Mutating a nanobody against a Chloroflexota ATP-binding protein

The target was an ATP-binding protein from Chloroflexota, possibly just one domain of it. The site combined a strand near its N-terminus with one face of the helix that follows. All structures and binding outcomes here were computed, and none has been checked by experiment.

Target sequence: MKSLTLRYSGATVRDLNDIREFLESAILNLGGDENIAGDLVLAANEAVTNSLLHGYGDQPGAVSLCVETEGEDLLVRLLDSAPPFDPTTVPPPDINRPLEERPLGGLGVHMMRQLTDELVYRATDDNRNELTFIKRGVLSPVQ

Starting nanobody: EVQLVESGGGVVQPGGSLRLSCVASRIDISSDEVAWYRQTPGNQRDWLATISSDDDAAYADSVKGRFTVSRDNAKNTVYLQMNSLRPEDTALYYCRDLDDDYWGQGTLVTVSS

Predicted complex (target, then binder):
Amino acid sequence: MKSLTLRYSGATVRDLNDIREFLESAILNLGGDENIAGDLVLAANEAVTNSLLHGYGDQPGAVSLCVETEGEDLLVRLLDSAPPFDPTTVPPPDINRPLEERPLGGLGVHMMRQLTDELVYRATDDNRNELTFIKRGVLSPVQ
Amino acid sequence: EVQLVESGGGVVQPGGSLRLSCVASRIDISSDEVAWYRQTPGNQRDWLATISSDDDAAYADSVKGRFTVSRDNAKNTVYLQMNSLRPEDTALYYCRDLDDDYWGQGTLVTVSS
Repeated sequence: MKSLTLRYSGATVRDLNDIREFLESAILNLGGDENIAGDLVLAANEAVTNSLLHGYGDQPGAVSLCVETEGEDLLVRLLDSAPPFDPTTVPPPDINRPLEERPLGGLGVHMMRQLTDELVYRATDDNRNELTFIKRGVLSPVQ
Repeated sequence: EVQLVESGGGVVQPGGSLRLSCVASRIDISSDEVAWYRQTPGNQRDWLATISSDDDAAYADSVKGRFTVSRDNAKNTVYLQMNSLRPEDTALYYCRDLDDDYWGQGTLVTVSS
């Protein structure tokens, strides 16, 4: 098992570019290809943006990102200390509504599900949100 | 008291190289993730590179291919090798132990012609 971590005690939207660069570099270094990196970065970026803009209400907030390998699987874990919110409970968007009438965030969670094989939420023992993005069977067997 | 001490900064011409060291005392960083950041006046600290306990690394786009992070666990030290330095690399450079959230005091790098 391998992992790489980026941690902020007070992240803001100004950190999003560095977060995307970290995720891409870590995913590629740990054996993901460019397509896997693109999917996971896009999914994780949406989740981090929601944490920073909606979870923390434009105040700096703690964010931790970890890219991990688990067998042939590649995982991205996002931890934040924002109020509890489980995005996996968000219903699919109503595609019959005009785009400007759809609730914010619904399209983002739908995209997270589309770009990953599994999306797992956990409230940690110390009251953090943990959201895990999983791509299964994307790594070469360990040599 | 736990300390991380950066060293190796200095004045160098564009295209030059420097190696920064981050030496830990009263804490063992051999199993820790360690990151390098830099800061210019009036700005927040920018992430540059992270090295894992297994020597895997990630880099910011601005330094990829030019900077290399490494460690020597026998010396309780993490290095940042900086090659092909540019004037925009002029900054105060910090190491950070991510496991226990300690910062060093920084070492200054000046790249000027």

Numbering runs sequentially along each chain, not by an antibody scheme. The target's strand spans K2 to Y8, and its helical face runs from R14 to L30. Each mutant was made from the best design so far and compared with it.

Following Y59A in CDR2, the binder was predicted to bind much more weakly. Y59 had hydrogen-bonded to target S25 through its backbone, and the mutant could not be placed reliably on the target. Alanine keeps that backbone, so the contact alone doesn't explain the loss. Perhaps the ring supported the local fold. Y59 stayed.

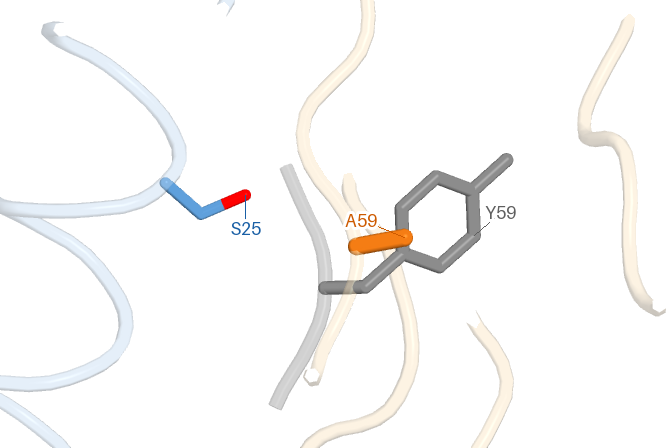
Y59A near target S25, with the old side chain in gray, the new one in orange and target residues in blue. These views use one predicted model apiece and draw its polar contacts as dashes; the text counts only contacts that most of the models share.

In the model, E33D in CDR1 made the binder stickier toward the target. Glutamate had rested against target L4 and T5, hydrogen-bonding to T5 and its backbone. Aspartate gave up L4 but kept the T5 contacts. The shorter side chain may have reached the strand at less cost in flexibility. E33D was carried forward.

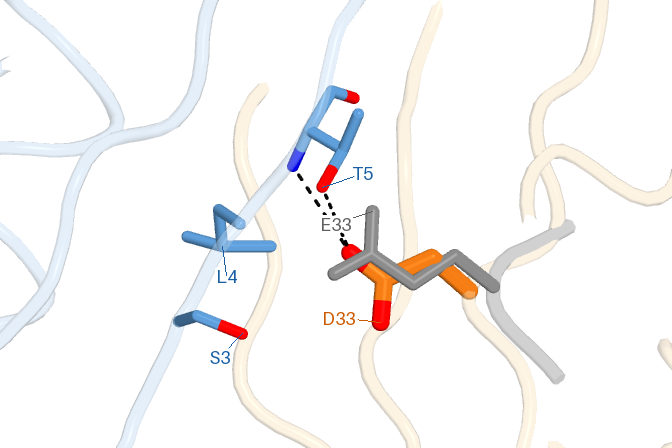
E33D beside target S3, L4 and T5.

Predicted affinity after D99R in CDR3 improved. Both the old and new side chains only grazed target R7, so the contacts don't explain the gain, and putting arginine near arginine is hardly an obvious benefit. D99R joined the best design so far.

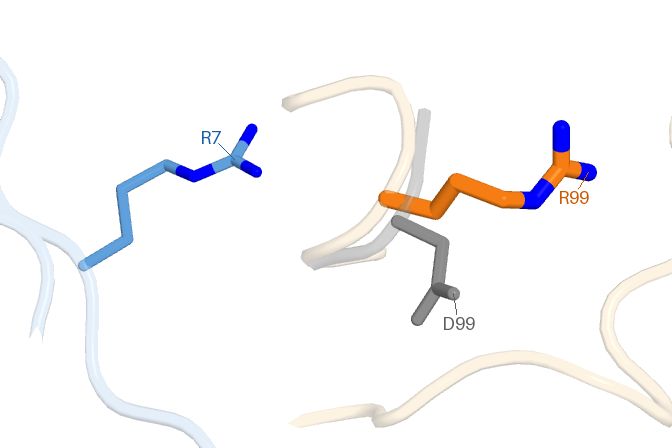
D99R near target R7.

Following D33N, modelled binding was far weaker. Asparagine still hydrogen-bonded to target T5, but lost aspartate's bond to the T5 backbone and its close fit against that residue. Binder D101 also stopped resting against target R7. The amide is about the same size but swaps an acceptor for a donor, which may have spoiled the bonding geometry. D33 was kept.

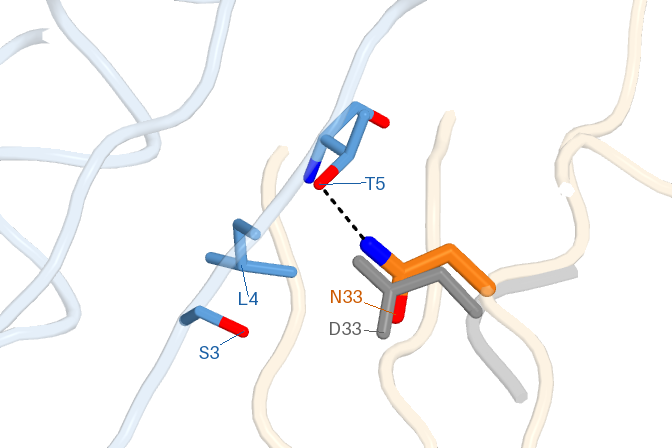
D33N beside target S3, L4 and T5.

D56K in CDR2 left the binder much less sticky in the prediction. Aspartate had formed a salt bridge with target K2 while lying against L4 and L30. With lysine, no dependable binding arrangement emerged, plausibly because a positive charge now faced K2. The mutation was dropped.

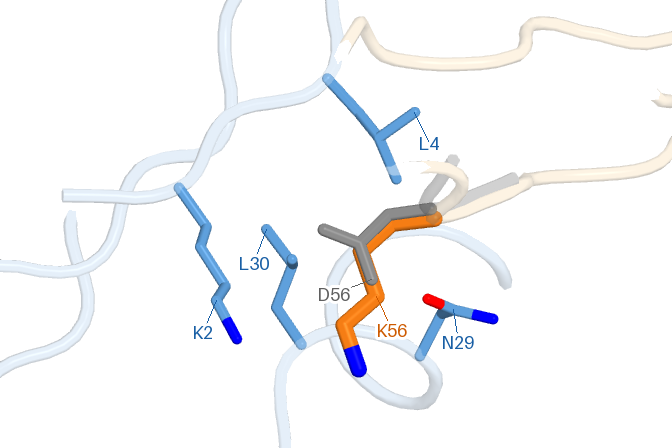
D56K among target K2, L4, N29 and L30.

Computed affinity after A57P, also in CDR2, fell sharply. The backbone of A57 had hydrogen-bonded to target N29, and the proline mutant found no convincing position on the target. Proline lacks a backbone NH and restricts the chain's shape, either of which could have disrupted this contact. A57 remained.

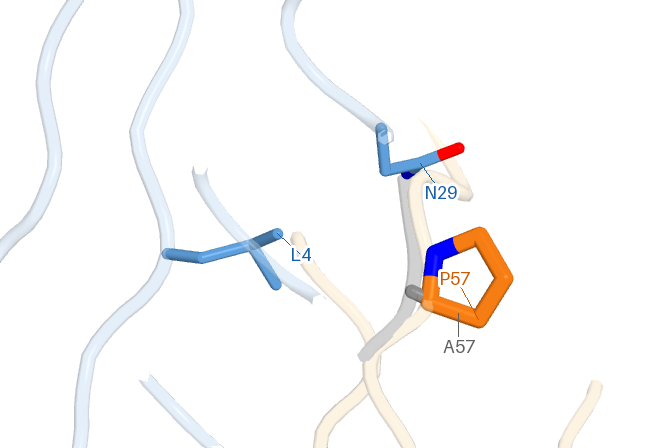
A57P near target L4 and N29.

Following D101W in CDR3, the binder was expected to bind far more weakly. Aspartate had lain against target R7, and tryptophan covered both R7 and S9. However, binder D33 lost its close fit with target T5, and binder Y37 and T50 lost hydrogen bonds to the backbone of target R7 and T5, respectively. The bulky ring probably disturbed the fit along the strand, besides removing a negative charge near R7. It was not kept.

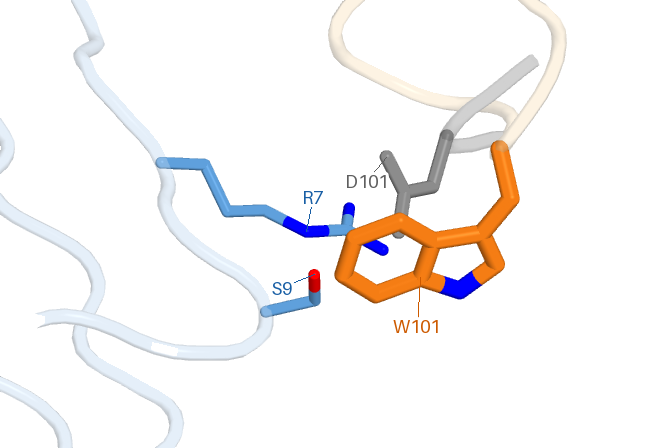
D101W beside target R7 and S9.

L98N in CDR3 made the modelled binder stickier. Leucine had leaned on target T5 and bonded to R7 through its backbone, and asparagine kept only that bond. Framework residue W47 gained contact with target D18, while binder D33 retained only its bond to the T5 backbone and binder Y37 lost its bond to the R7 backbone. A smaller polar residue may have let the binder settle toward the helix, though these mixed changes leave the cause uncertain. L98N was carried forward.

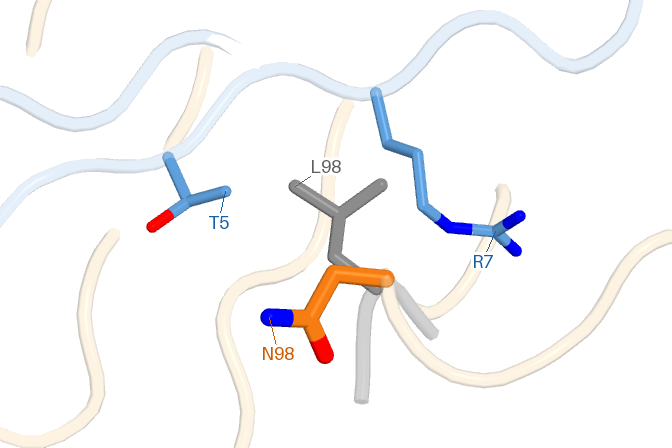
L98N beside target T5 and R7.

Predicted affinity after D33Y was greatly reduced. Aspartate had been hydrogen-bonding to the backbone of target T5, whereas the tyrosine mutant had no trustworthy placement. The ring was probably too large to sit so close to the strand. D33 stayed.

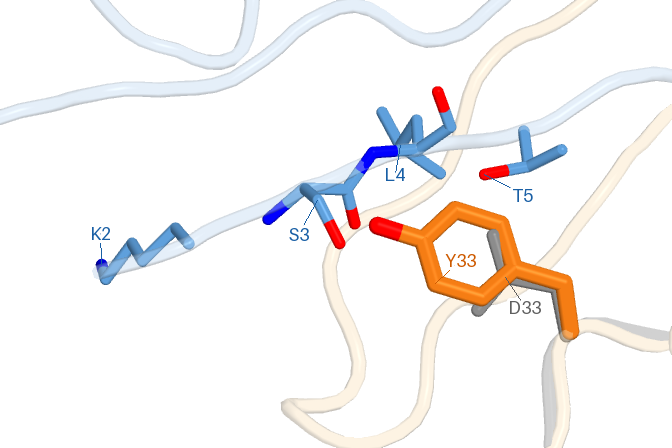
D33Y laid onto the earlier design's pose, with target K2, S3, L4 and T5.

Following D54E in CDR2, the binder was predicted to bind about as strongly as before. Aspartate had only brushed target M1 and K2, and glutamate made no lasting contact, suggesting that little depended on this peripheral position. The best design so far was unchanged.

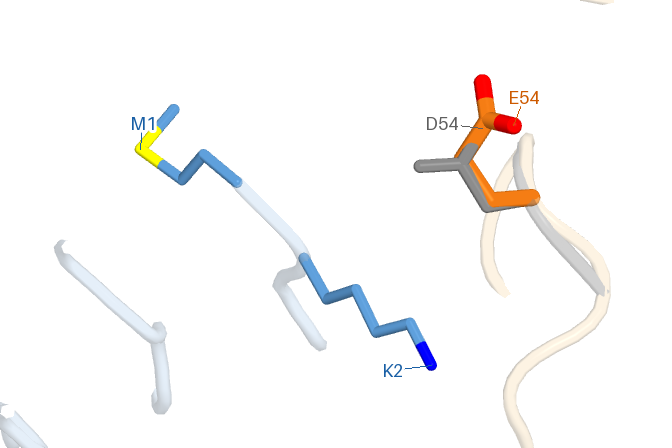
D54E near target M1 and K2.

In the calculation, N98Y made the binder far less sticky. Tyrosine kept asparagine's backbone bond to target R7, added a bond to the R7 backbone, and spread over T5, L6 and R7. Binder D33, Y37 and T50 also gained hydrogen bonds to the strand. But binder W47 lost its fit against target D18 and E21, and binder S52 left target L4. The ring seems to have favored the strand at the helix's expense. N98 was retained.

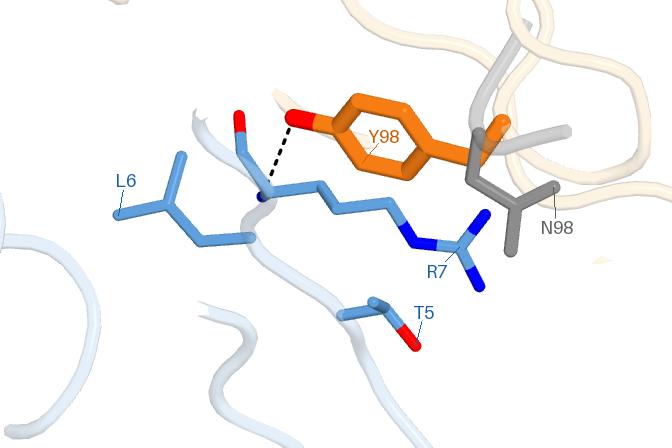
N98Y beside target T5, L6 and R7.

Modelled affinity after D33T dropped steeply. Instead of bonding to the backbone of target T5, threonine bonded to Y8 and touched D18, which implies that the binder had shifted. Binder S52 lost target L4, and binder D101 lost a salt bridge with target R7. The short, branched side chain may have been unable to hold the original alignment. It was discarded.

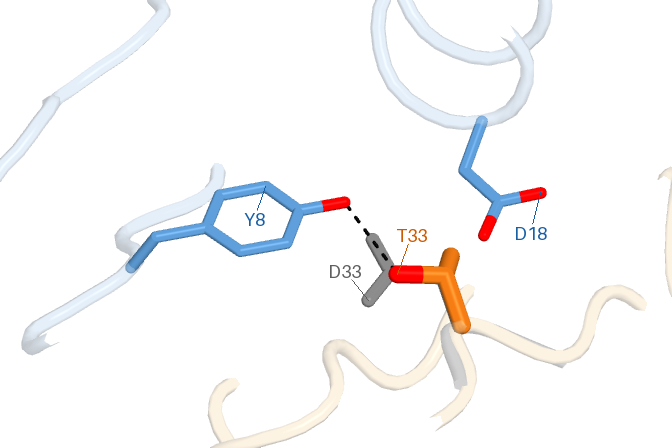
D33T with target Y8 and D18, the old binder laid onto the new pose.

Following A35L in CDR1, predicted binding was much weaker. Alanine had scarcely reached target L6, while leucine pressed against it. Binder D33 and T50 gained strand contacts, but binder W47 lost target D18. As with N98Y, added bulk may have compromised the fit to the helix. A35 stayed.

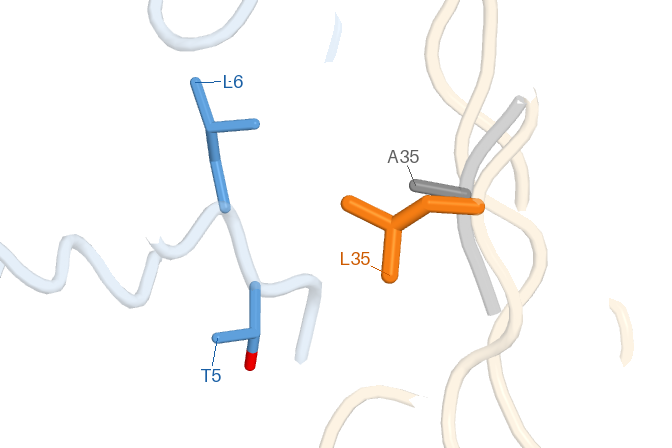
A35L beside target T5 and L6.

D56M left the modelled binder about as sticky as before. Methionine gave up the salt bridge with target K2 but lay against K2, L4, N29 and L30, while binder R96 lost its bond to the backbone of target R7. Broader nonpolar contact apparently compensated, so this position did not strictly need a negative charge. With no clear gain, D56 was kept.

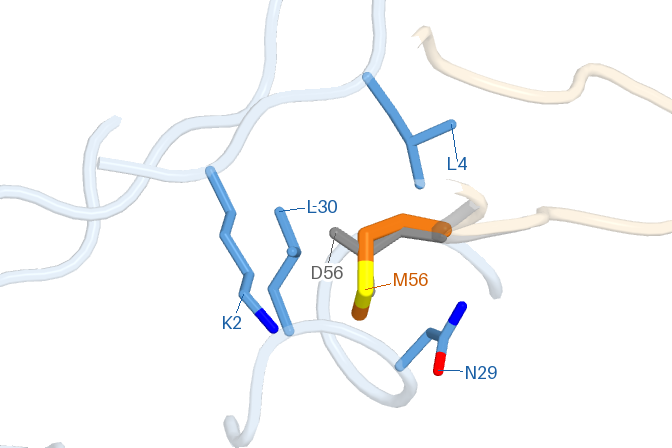
D56M among target K2, L4, N29 and L30.

Computed affinity after A58L in CDR2 was far lower. Alanine had nestled against F22, S25 and A26 on the target helix, and the leucine mutant could not be docked with any certainty. There was probably room for little more than a methyl group. A58 remained.

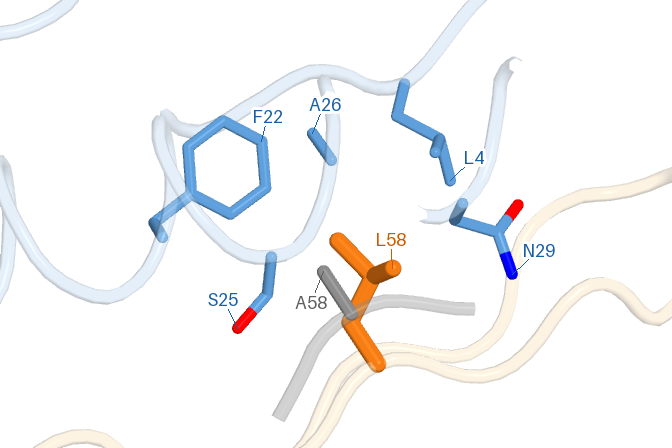
A58L among target L4, F22, S25, A26 and N29.

Following D33Q, the binder was expected to bind about as well as before. Glutamine kept aspartate's bond to the backbone of target T5, added bonds to S3 and its backbone, and lay along L4 and T5. Its extra reach may have let it succeed in making the backbone bond that asparagine missed. It did not displace D33.

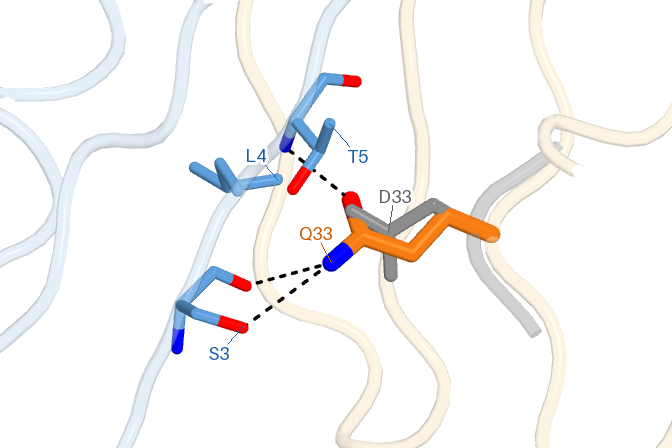
D33Q beside target S3, L4 and T5.

D28I in CDR1 made the binder neither noticeably more nor less sticky in the model. Neither residue made sustained contact with the target, which fits the neutral result. The mutation was not adopted.

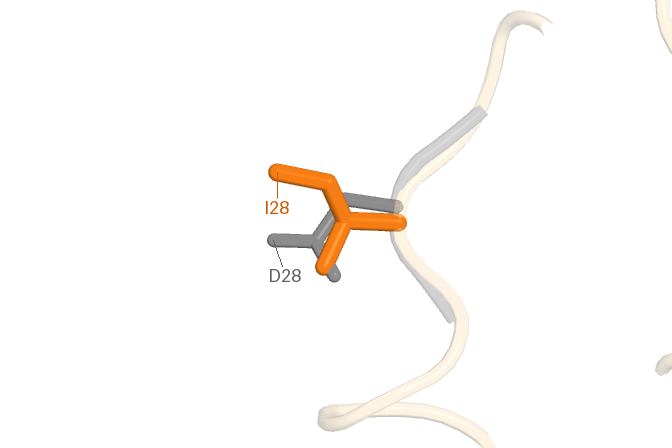
D28I, with no target residue close enough to be drawn.

The best design overall carried E33D, L98N and D99R. It was predicted to bind far better than the starting nanobody, and its interface was modelled with confidence.

Final sequence: EVQLVESGGGVVQPGGSLRLSCVASRIDISSDDVAWYRQTPGNQRDWLATISSDDDAAYADSVKGRFTVSRDNAKNTVYLQMNSLRPEDTALYYCRDNRDDYWGQGTLVTVSS

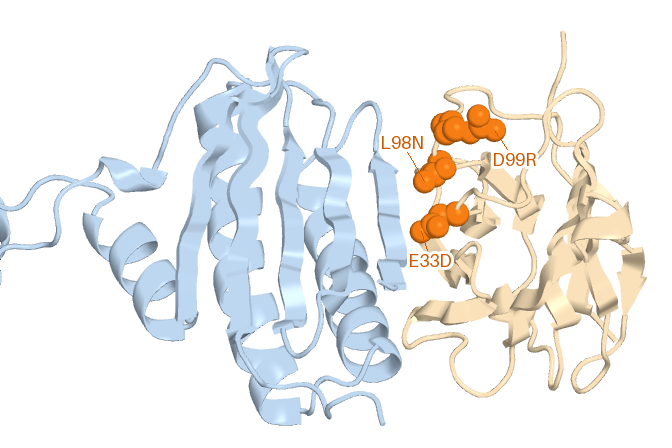
The final complex, with the target in pale blue, the binder in pale orange and the side chains that differ from the start as orange spheres.

For this target, the predictions favored a binder that holds the strand and helix together. On the strand side, binder position 33 needed a side chain that could bond to the backbone of target T5. Aspartate and glutamine served about equally, and glutamate less well than aspartate. Target R7 was held by binder R96, the backbones of N98 and D100, and a salt bridge from D101. Position 98 did best with a small polar residue, and arginine was preferred to aspartate at 99 for unclear reasons.

On the helix side, binder Q44 bonded to target R14 and D15, and binder W47 covered target D18, E21 and F22 along with L6 on the strand. Binder D61 also contacted target E21, though none of these three binder positions was varied. The models favored a tiny side chain at 58, tyrosine at 59, and a backbone at 57 free to bond to target N29. Position 56 accepted either aspartate or methionine.

The predictions argued against lysine facing target K2, proline at binder position 57, asparagine or threonine at 33, and large side chains such as Y33, L35, L58, Y98 and W101. Several of those bulky residues made new contacts while the modelled interface as a whole got worse.